Substitutions in a minibinder against a prolyl oligopeptidase family serine peptidase

The target, a peptidase sequence from the Terrabacteria group that may be one domain of the protein: MVEYFLANYNIDPDRVYGEGYSGGGETMSQVMGKRPELFAAYLQCSSQWDGDYEPVIESRTPVYFVIGESDEYYSSQPTQEAYENLYELYRQEGLSDEEINQLLVLDIKDADYFESQGVTVQHGGGNLFAQDEEIMGWLFSKQREN

The starting binder, 72 residues long: GEIRIFEREIPLDPDDTKEEIADKLLDEILSIIKEVYEEFKDENVTVTIRFSLIPNPDNPDEIIGKVRITVN

This is the structural model for those sequences.
């Protein structure tokens, strides 16, 4: 009933966004691996990807990855791996680099990004991302495609 | 429009797997989407759903699932 209602009624799901930070990003990445089509875009902060990739590829749901280069809990490596895995799957689907760059961003912040804003623990910098006009501008520029 | 912030907790069991937690979160997200669209159907709003896992301050062996909804 709910899905029928959403599909056939004047509801605009094109402006629903997801955000996951740290352990919450692990959980949200699993949600994205199940129902990415519910979201216009997803912002993953200082985390890792525990979900499936293929539903994200099928829905073309944009994903922005942001993490400190020396994140004290995860390092940046799991985020780079998730980005690379999604990128390669899009290439296998036949998308060009330009098309993929509209769907995926890997944003590794250096130490100066955190220190210049008074943050000494990179993993604790999630509020900086939520206030970052470039990151949030990218996120809100995305809409679900019909 | 004004910015509105809502917070909800998802009850988690100590035996929940990561996938079970994700299923509980997904059910909550579907409920939130329905409620937001019913409440704000005459407005152009942007909805951000943020999820966090935090320790229960009364029982640190337990984890609380916290959902923050921002409507702008």
């Amino acid at each position: 009933m709910v899905e029928y209602f959403l599909a056939n009624y004047n509801i605009d799901p094109d402006r629903v966004y997801g955000e996951g930070y740290s352990g919450g990003g692990e959980t949200m990445s699993q949600v994205m691996g199940k129902r990415p089509e519910l979201f216009a875009a997803y912002l993953q902060c200082s985390s890792q990807w525990d979900g499936d990739y293929e539903p994200v590829i099928e829905s073309r749901t944009p994903v922005y990855f942001v993490i400190g280069e020396s994140d004290e809990y995860y390092s940046s490596q799991p985020t780079q791996e998730a980005y690379e895995n999604l990128y390669e799957l899009y290439r296998q689907e036949g998308l060009s680099d330009e098309e993929i760059n509209q769907l995926l961003v890997l944003d590794i912040k250096d130490a100066d990004y955190f220190e210049s804003q008074g943050v000494t623990v990179q993993h604790g910098g999630g509020n900086l991302f939520a206030q970052d006009e470039e990151i949030m501008g990218w996120l809100f520029s995305k809409q679900r495609e019909n | 429009g004004e910015i509105r912030i809502f917070e909800r907790e998802i009850p988690l069991d100590p035996d929940d797997t990561k996938e079970e937690i994700a299923d509980k979160l997904l059910d909550e997200i579907l409920s939130i989407i329905k409620e937001v669209y019913e409440e704000f159907k005459d407005e152009n709003v942007t909805v951000t759903i943020r999820f966090s896992l935090i320790p229960n301050p009364d029982n640190p062996d337990e984890i609380i699932g916290k959902v923050r909804i921002t409507v702008n």

The site combined an exposed target strand, V16 to Y21, with a neighbouring helical surface that included T27, M28, V31 and K34. In the starting model, the binder's second strand paired with that strand through backbone hydrogen bonds. Its first helix lay across the helical surface, making hydrophobic contacts and salt bridges to target E26, K34 and D50. Every structure and outcome described here was computed, and none was measured.

1. E38D/V45I was predicted to be harmless, and the starting design remained the current lead. Both positions were peripheral: helix residue 38 exchanged a glancing contact with target F5 for one with Y9, while loop residue 45 still only brushed target R15.

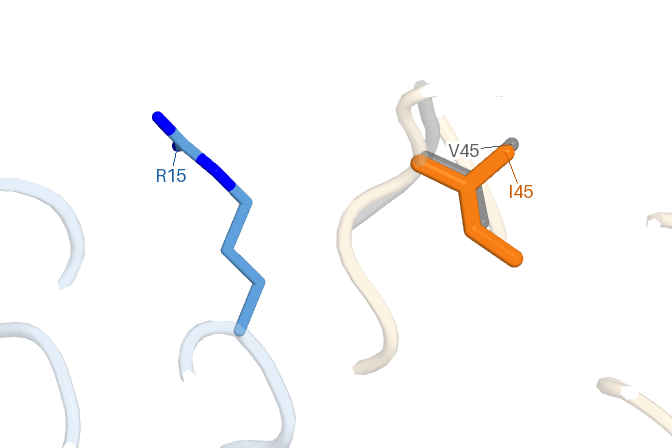
V45I beside target R15, with the old side chain gray, the new one orange and target residues blue, as in all the close-ups. Dashes in these pictures mark polar contacts in a single prediction; the text follows the consensus of the predictions, so the two can differ.

2. With R50L/S52R, both in the second strand, the modelled interface improved, and this variant became the current lead. The salt bridge to target E19 passed from binder R50 to R52, while L50 settled against target Y17 and G18. The pose shifted and the strand pairing slid by two residues, so that binder I49, F51 and L53 took over the backbone roles of V47, I49 and F51. Binder T48 also gained a hydrogen bond to target R15. Moving the arginine probably favored this register, although neither substitution was tested alone.

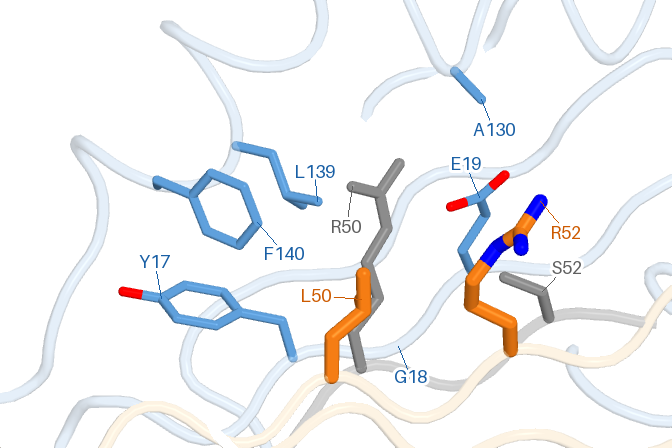
R50L/S52R near target Y17, G18 and E19, with the old binder superimposed on the new pose.

3. R52D/L53P was predicted to be very harmful and was discarded. Aspartate lost the salt bridge to target E19, a residue it would be expected to repel. Proline, which has no amide hydrogen, lost the backbone bonds of L53 to target E19 and Y21, as well as its packing against T27 and M28. The pose moved, and either substitution could have been responsible.

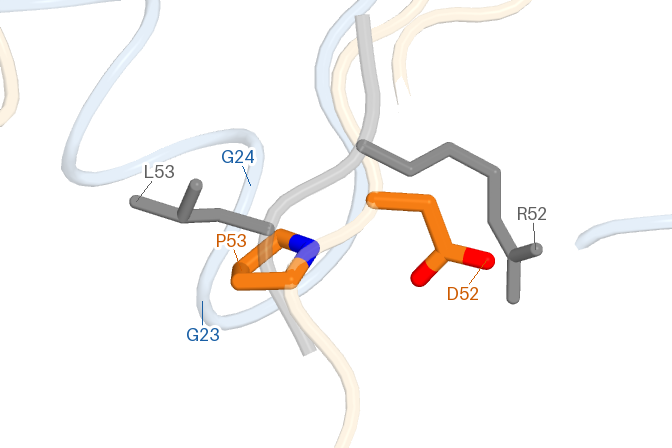
L53P and R52D with target G23 and G24, the old binder overlaid on the new pose.

4. K18E/Y37V/I63K left the modelled interface about as good as before and was not kept. Helix residue 18 gave up its salt bridges to target E26 and D50 and put a negative charge near E26. V37 still met target I11, and K63, in the third strand, still lay against target G23 and T27. The charge reversal was surprisingly well tolerated, suggesting that these salt bridges contributed little.

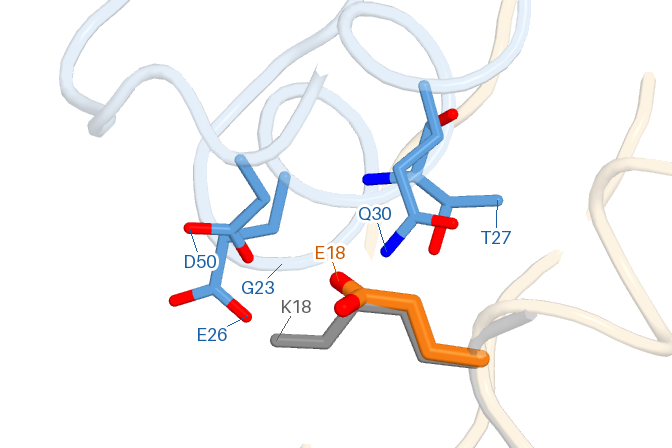
K18E among target E26, T27, Q30 and D50.

5. Under L50R/R52T the modelled interface deteriorated, so the current lead stood. The salt bridge to target E19 returned to position 50, and T52 only grazed target Y21 and G24. The pose shifted, with binder T46 replacing T48 as the partner of target R15, much as if the strand had slid back. Since a salt bridge existed either way, its placement seemed to matter more than its presence.

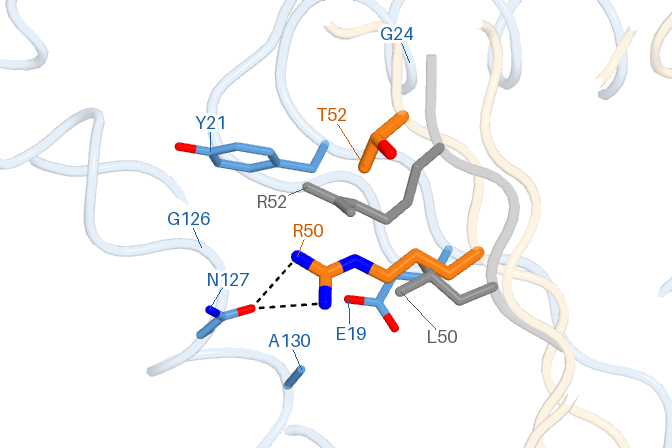
L50R/R52T near target E19, Y21 and G24, with the old binder superimposed on the new pose.

6. I21A/E38D/V47I was predicted to be helpful and became the current lead. None of the new side chains did much directly: A21 largely withdrew from target T27, D38 had no persistent partner, and I47 only skimmed target R15. The gains came along the helix, where binder L30 reached target L6, binder I33 reached target P13, and binder K34 reached target I11. The helix may have seated better, but the contacts did not reveal which substitution was responsible.

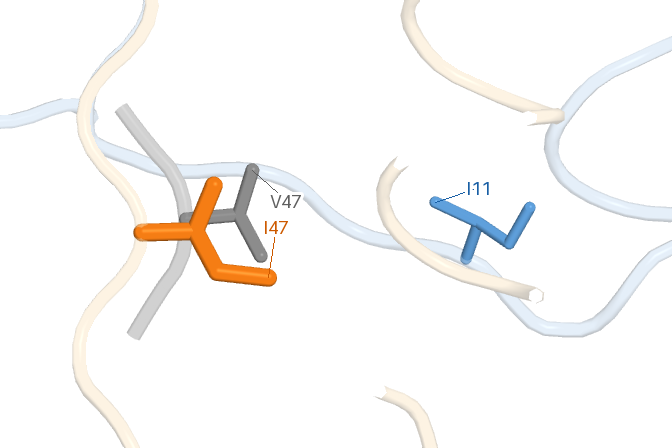
V47I next to target I11.

7. K18N/D23L made no appreciable difference to the prediction and was set aside. On the helix, N18 replaced the lysine's salt bridges with hydrogen bonds to target E26, T27 and D50. L23 rested against target K34 instead of pairing with its charge. Neutral contacts apparently served about as well here.

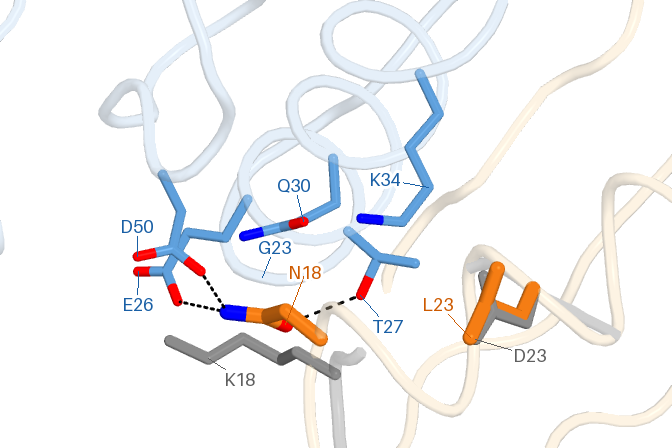
K18N/D23L with target E26, T27, K34 and D50.

8. The modelled interface deteriorated with L26W/Y37I, which was dropped. Binder L26 had fitted against target V31, K34 and R35, whereas tryptophan lay against R35, L38 and F39. Residue 37 left target P13 for F5 and Y9, and binder L30 lost target L6 and L38. The bulky indole may have disturbed the seating of the helix, though Y37I could also have contributed.

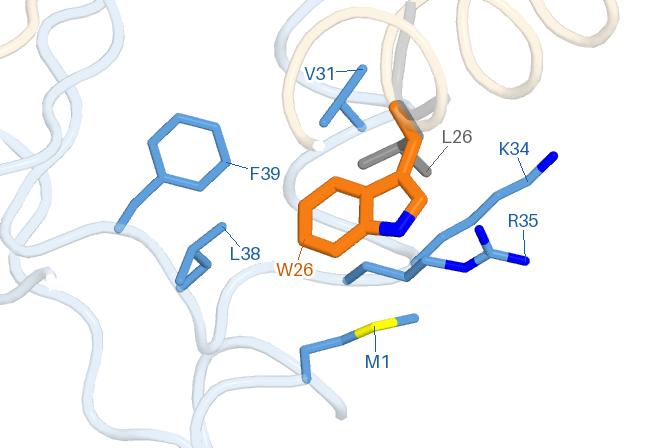
L26W among target V31, K34, R35, L38 and F39.

9. For A22Q/L53R the predicted harm was large, and the current lead was retained. Helix residue A22 had nestled against target Q30, V31 and K34, but glutamine kept only Q30. Arginine at 53 lost the backbone pairing with target E19 and Y21 and the side-chain contacts with T27 and M28. A long, charged side chain probably suited that largely nonpolar spot poorly, and the larger residue 22 may have added strain.

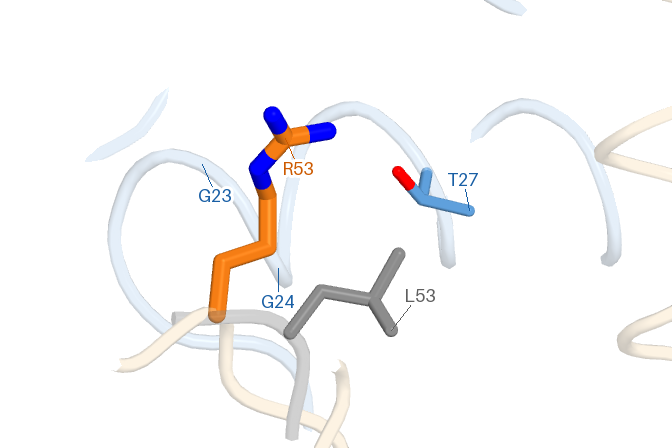
L53R beside target G23, G24 and T27, the old binder overlaid on the new pose.

10. E19D/T48G/R52Y was predicted to be harmful and went no further. Binder D19 gained a salt bridge to target K34 and a backbone hydrogen bond to Q30. On the strand, however, glycine removed the hydrogen bond from T48 to target R15 and its packing against Y17 and F140. Y52 still touched target E19 but could not form a salt bridge. The strand losses, perhaps with glycine's low strand propensity, seemed to outweigh the helix gains.

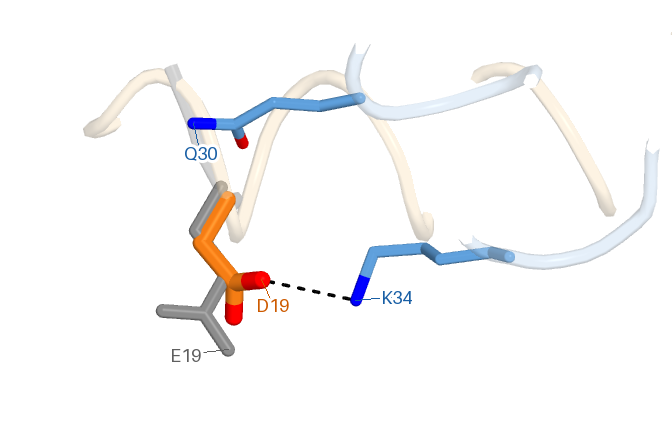
Binder E19D facing target Q30 and K34.

11. T46R/I54P made the modelled interface deteriorate sharply and was rejected. At one end of the pairing strand, R46 brought a positive charge close to target R15. At the other, P54 lost most of the contact that isoleucine had made with target Y21. Binder I33 also came away from target P13 and V16. Both repulsion and distortion of the strand by proline were plausible causes.

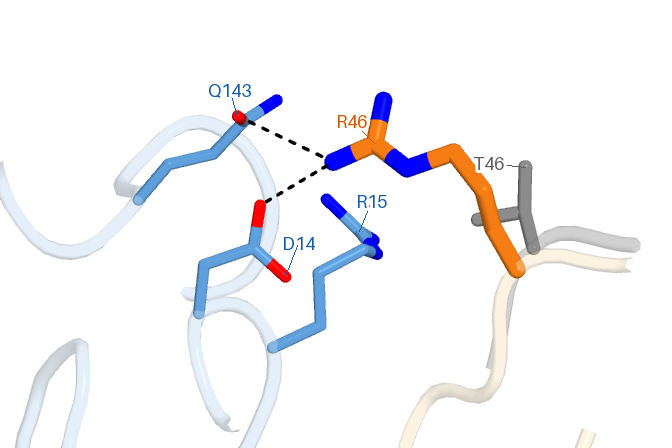
T46R near target D14, R15 and Q143.

12. D23E/I49W was predicted to be harmless, leaving the current lead in place. E23 preserved the salt bridge to target K34. W49 kept the backbone bonds to target R15 and Y17 and the contact with V16, and it extended to P13. A few helix contacts were lost, but this strand position evidently had room for a large ring.

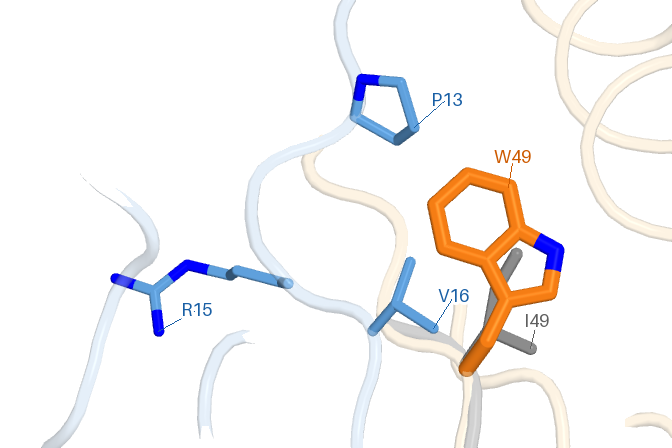
I49W against target P13, R15 and V16.

13. L30E/I49V had little net effect on the modelled interface and was not adopted. E30 lost target L6 but stayed against L38 and formed a salt bridge with R35, which may have compensated. V49 reproduced the isoleucine's backbone bonds and its contact with target V16, so a smaller hydrophobic residue also fitted.

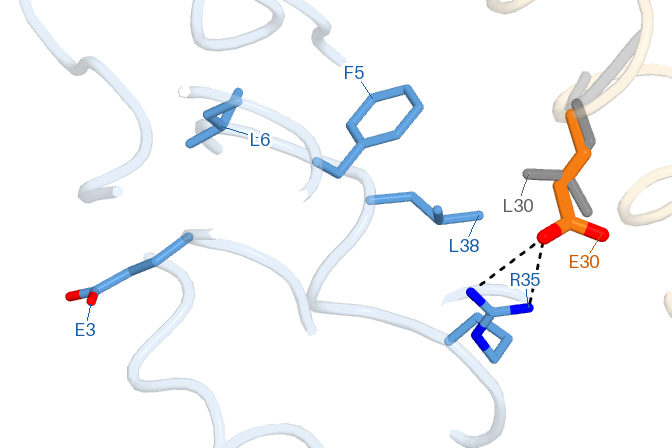
L30E with target L6, R35 and L38.

14. With A21L/D23I/F51S the modelled interface deteriorated, and the variant was abandoned. L21 scarcely reached target T27, and I23 lay against target K34 without a salt bridge, like the leucine tolerated there earlier. S51 retained the backbone bonds to target Y17 and E19 but lost the ring's packing against V16. That hydrophobic loss was the likeliest cause, although it was not isolated.

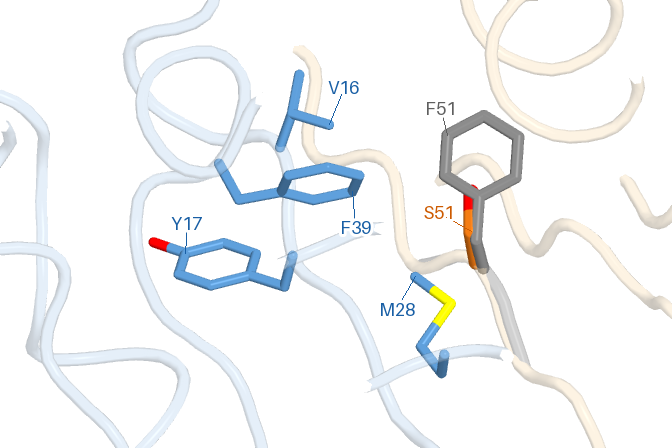
F51S near target V16, Y17, M28 and F39.

15. L26I/I63F came out as harmless in the prediction and did not displace the current lead. I26 met the same target residues as leucine: V31, K34 and R35. F63 stayed over target G23 and G24 and added T27, while binder P55 lost target S22, for no net benefit.

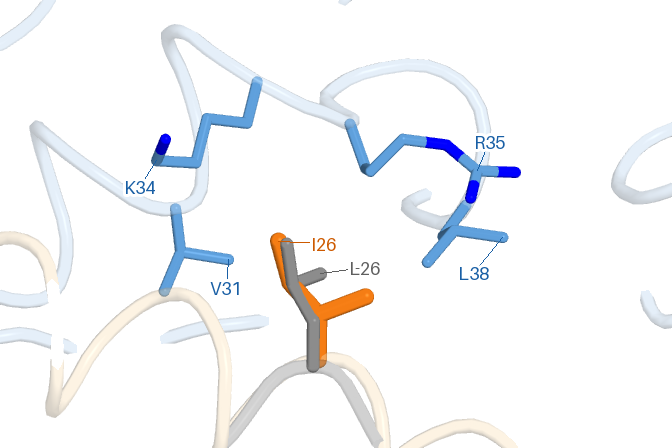
L26I beside target V31, K34, R35 and L38.

16. After L26K/T46S the modelled interface was essentially no better or worse, and again the current lead stayed. K26 lost target V31 but remained against K34 and R35, presumably through its aliphatic stem, despite their like charges. S46, like threonine, made only marginal contact with target R15.

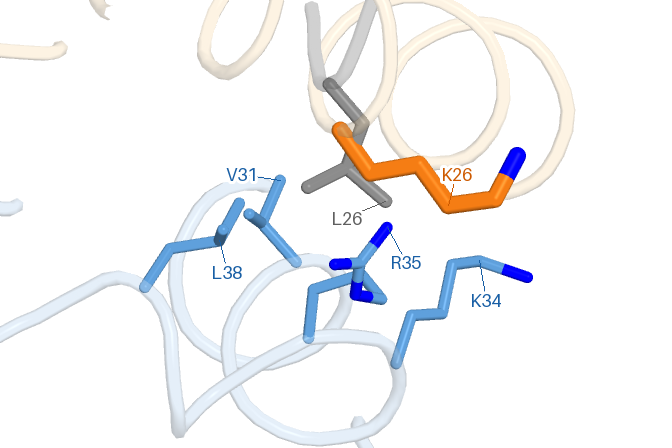
L26K alongside target V31, K34, R35 and L38.

17. K18T/T48W/F51N was predicted to be severely harmful and was not carried forward. T18 lost the salt bridges to target E26 and D50, a loss tolerated before. W48 spread over target Y17, E19, M136 and F140 but gave up the hydrogen bond to R15. N51 left target V16, and its backbone now paired with target E19 and Y21, while binder I47 paired with R15. The pose had shifted toward the starting register, probably driven by one or both strand substitutions, and the new contacts did not compensate.

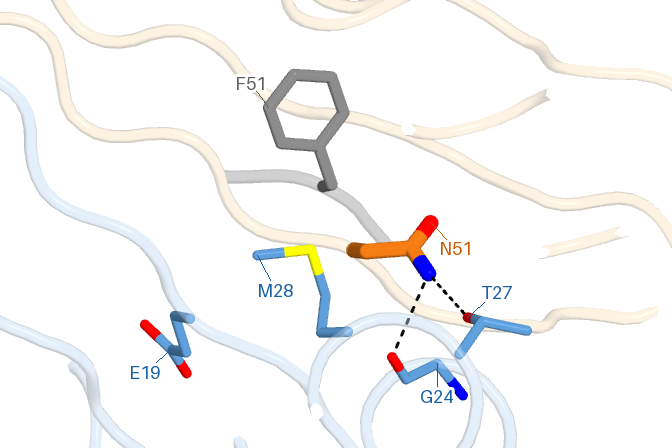
F51N with target E19, G24, T27 and M28, the old binder superimposed on the new pose.

The best design overall was variant 6, which carried I21A/E38D/V47I/R50L/S52R. Its modelled interface was much improved over the start and was predicted with confidence. Its sequence: GEIRIFEREIPLDPDDTKEEAADKLLDEILSIIKEVYDEFKDENVTITILFRLIPNPDNPDEIIGKVRITVN

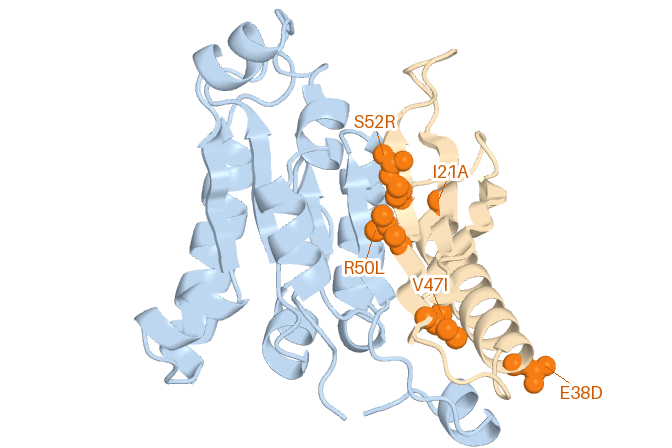
The final complex, with the target pale blue, the binder pale orange and side chains that differ from the start as orange spheres.

Above all, the predictions favored a regular binder strand, with I49, F51 and L53 paired along target R15 to Y21. The preferred side chains were threonine at 48 for target R15, leucine at 50 over Y17, and arginine at 52 for E19. Hydrophobic residues were favored at 51 against target V16, at 53 against T27 and M28, and at 54 against Y21, while 49 accepted hydrophobic residues from valine to tryptophan. On the helix, the better models had a small residue at 22 and a moderately sized one at 26, with binder I29, L30, I33, K34 and Y37 covering the target's nonpolar surface. The charges at binder positions 18 and 23 appeared dispensable.

The things to avoid, all inferred from combined substitutions, were proline or glycine in the pairing strand, polar residues at 51, arginine at 46 or 53, bulk at 22 or 26, and removal of the arginine at 52.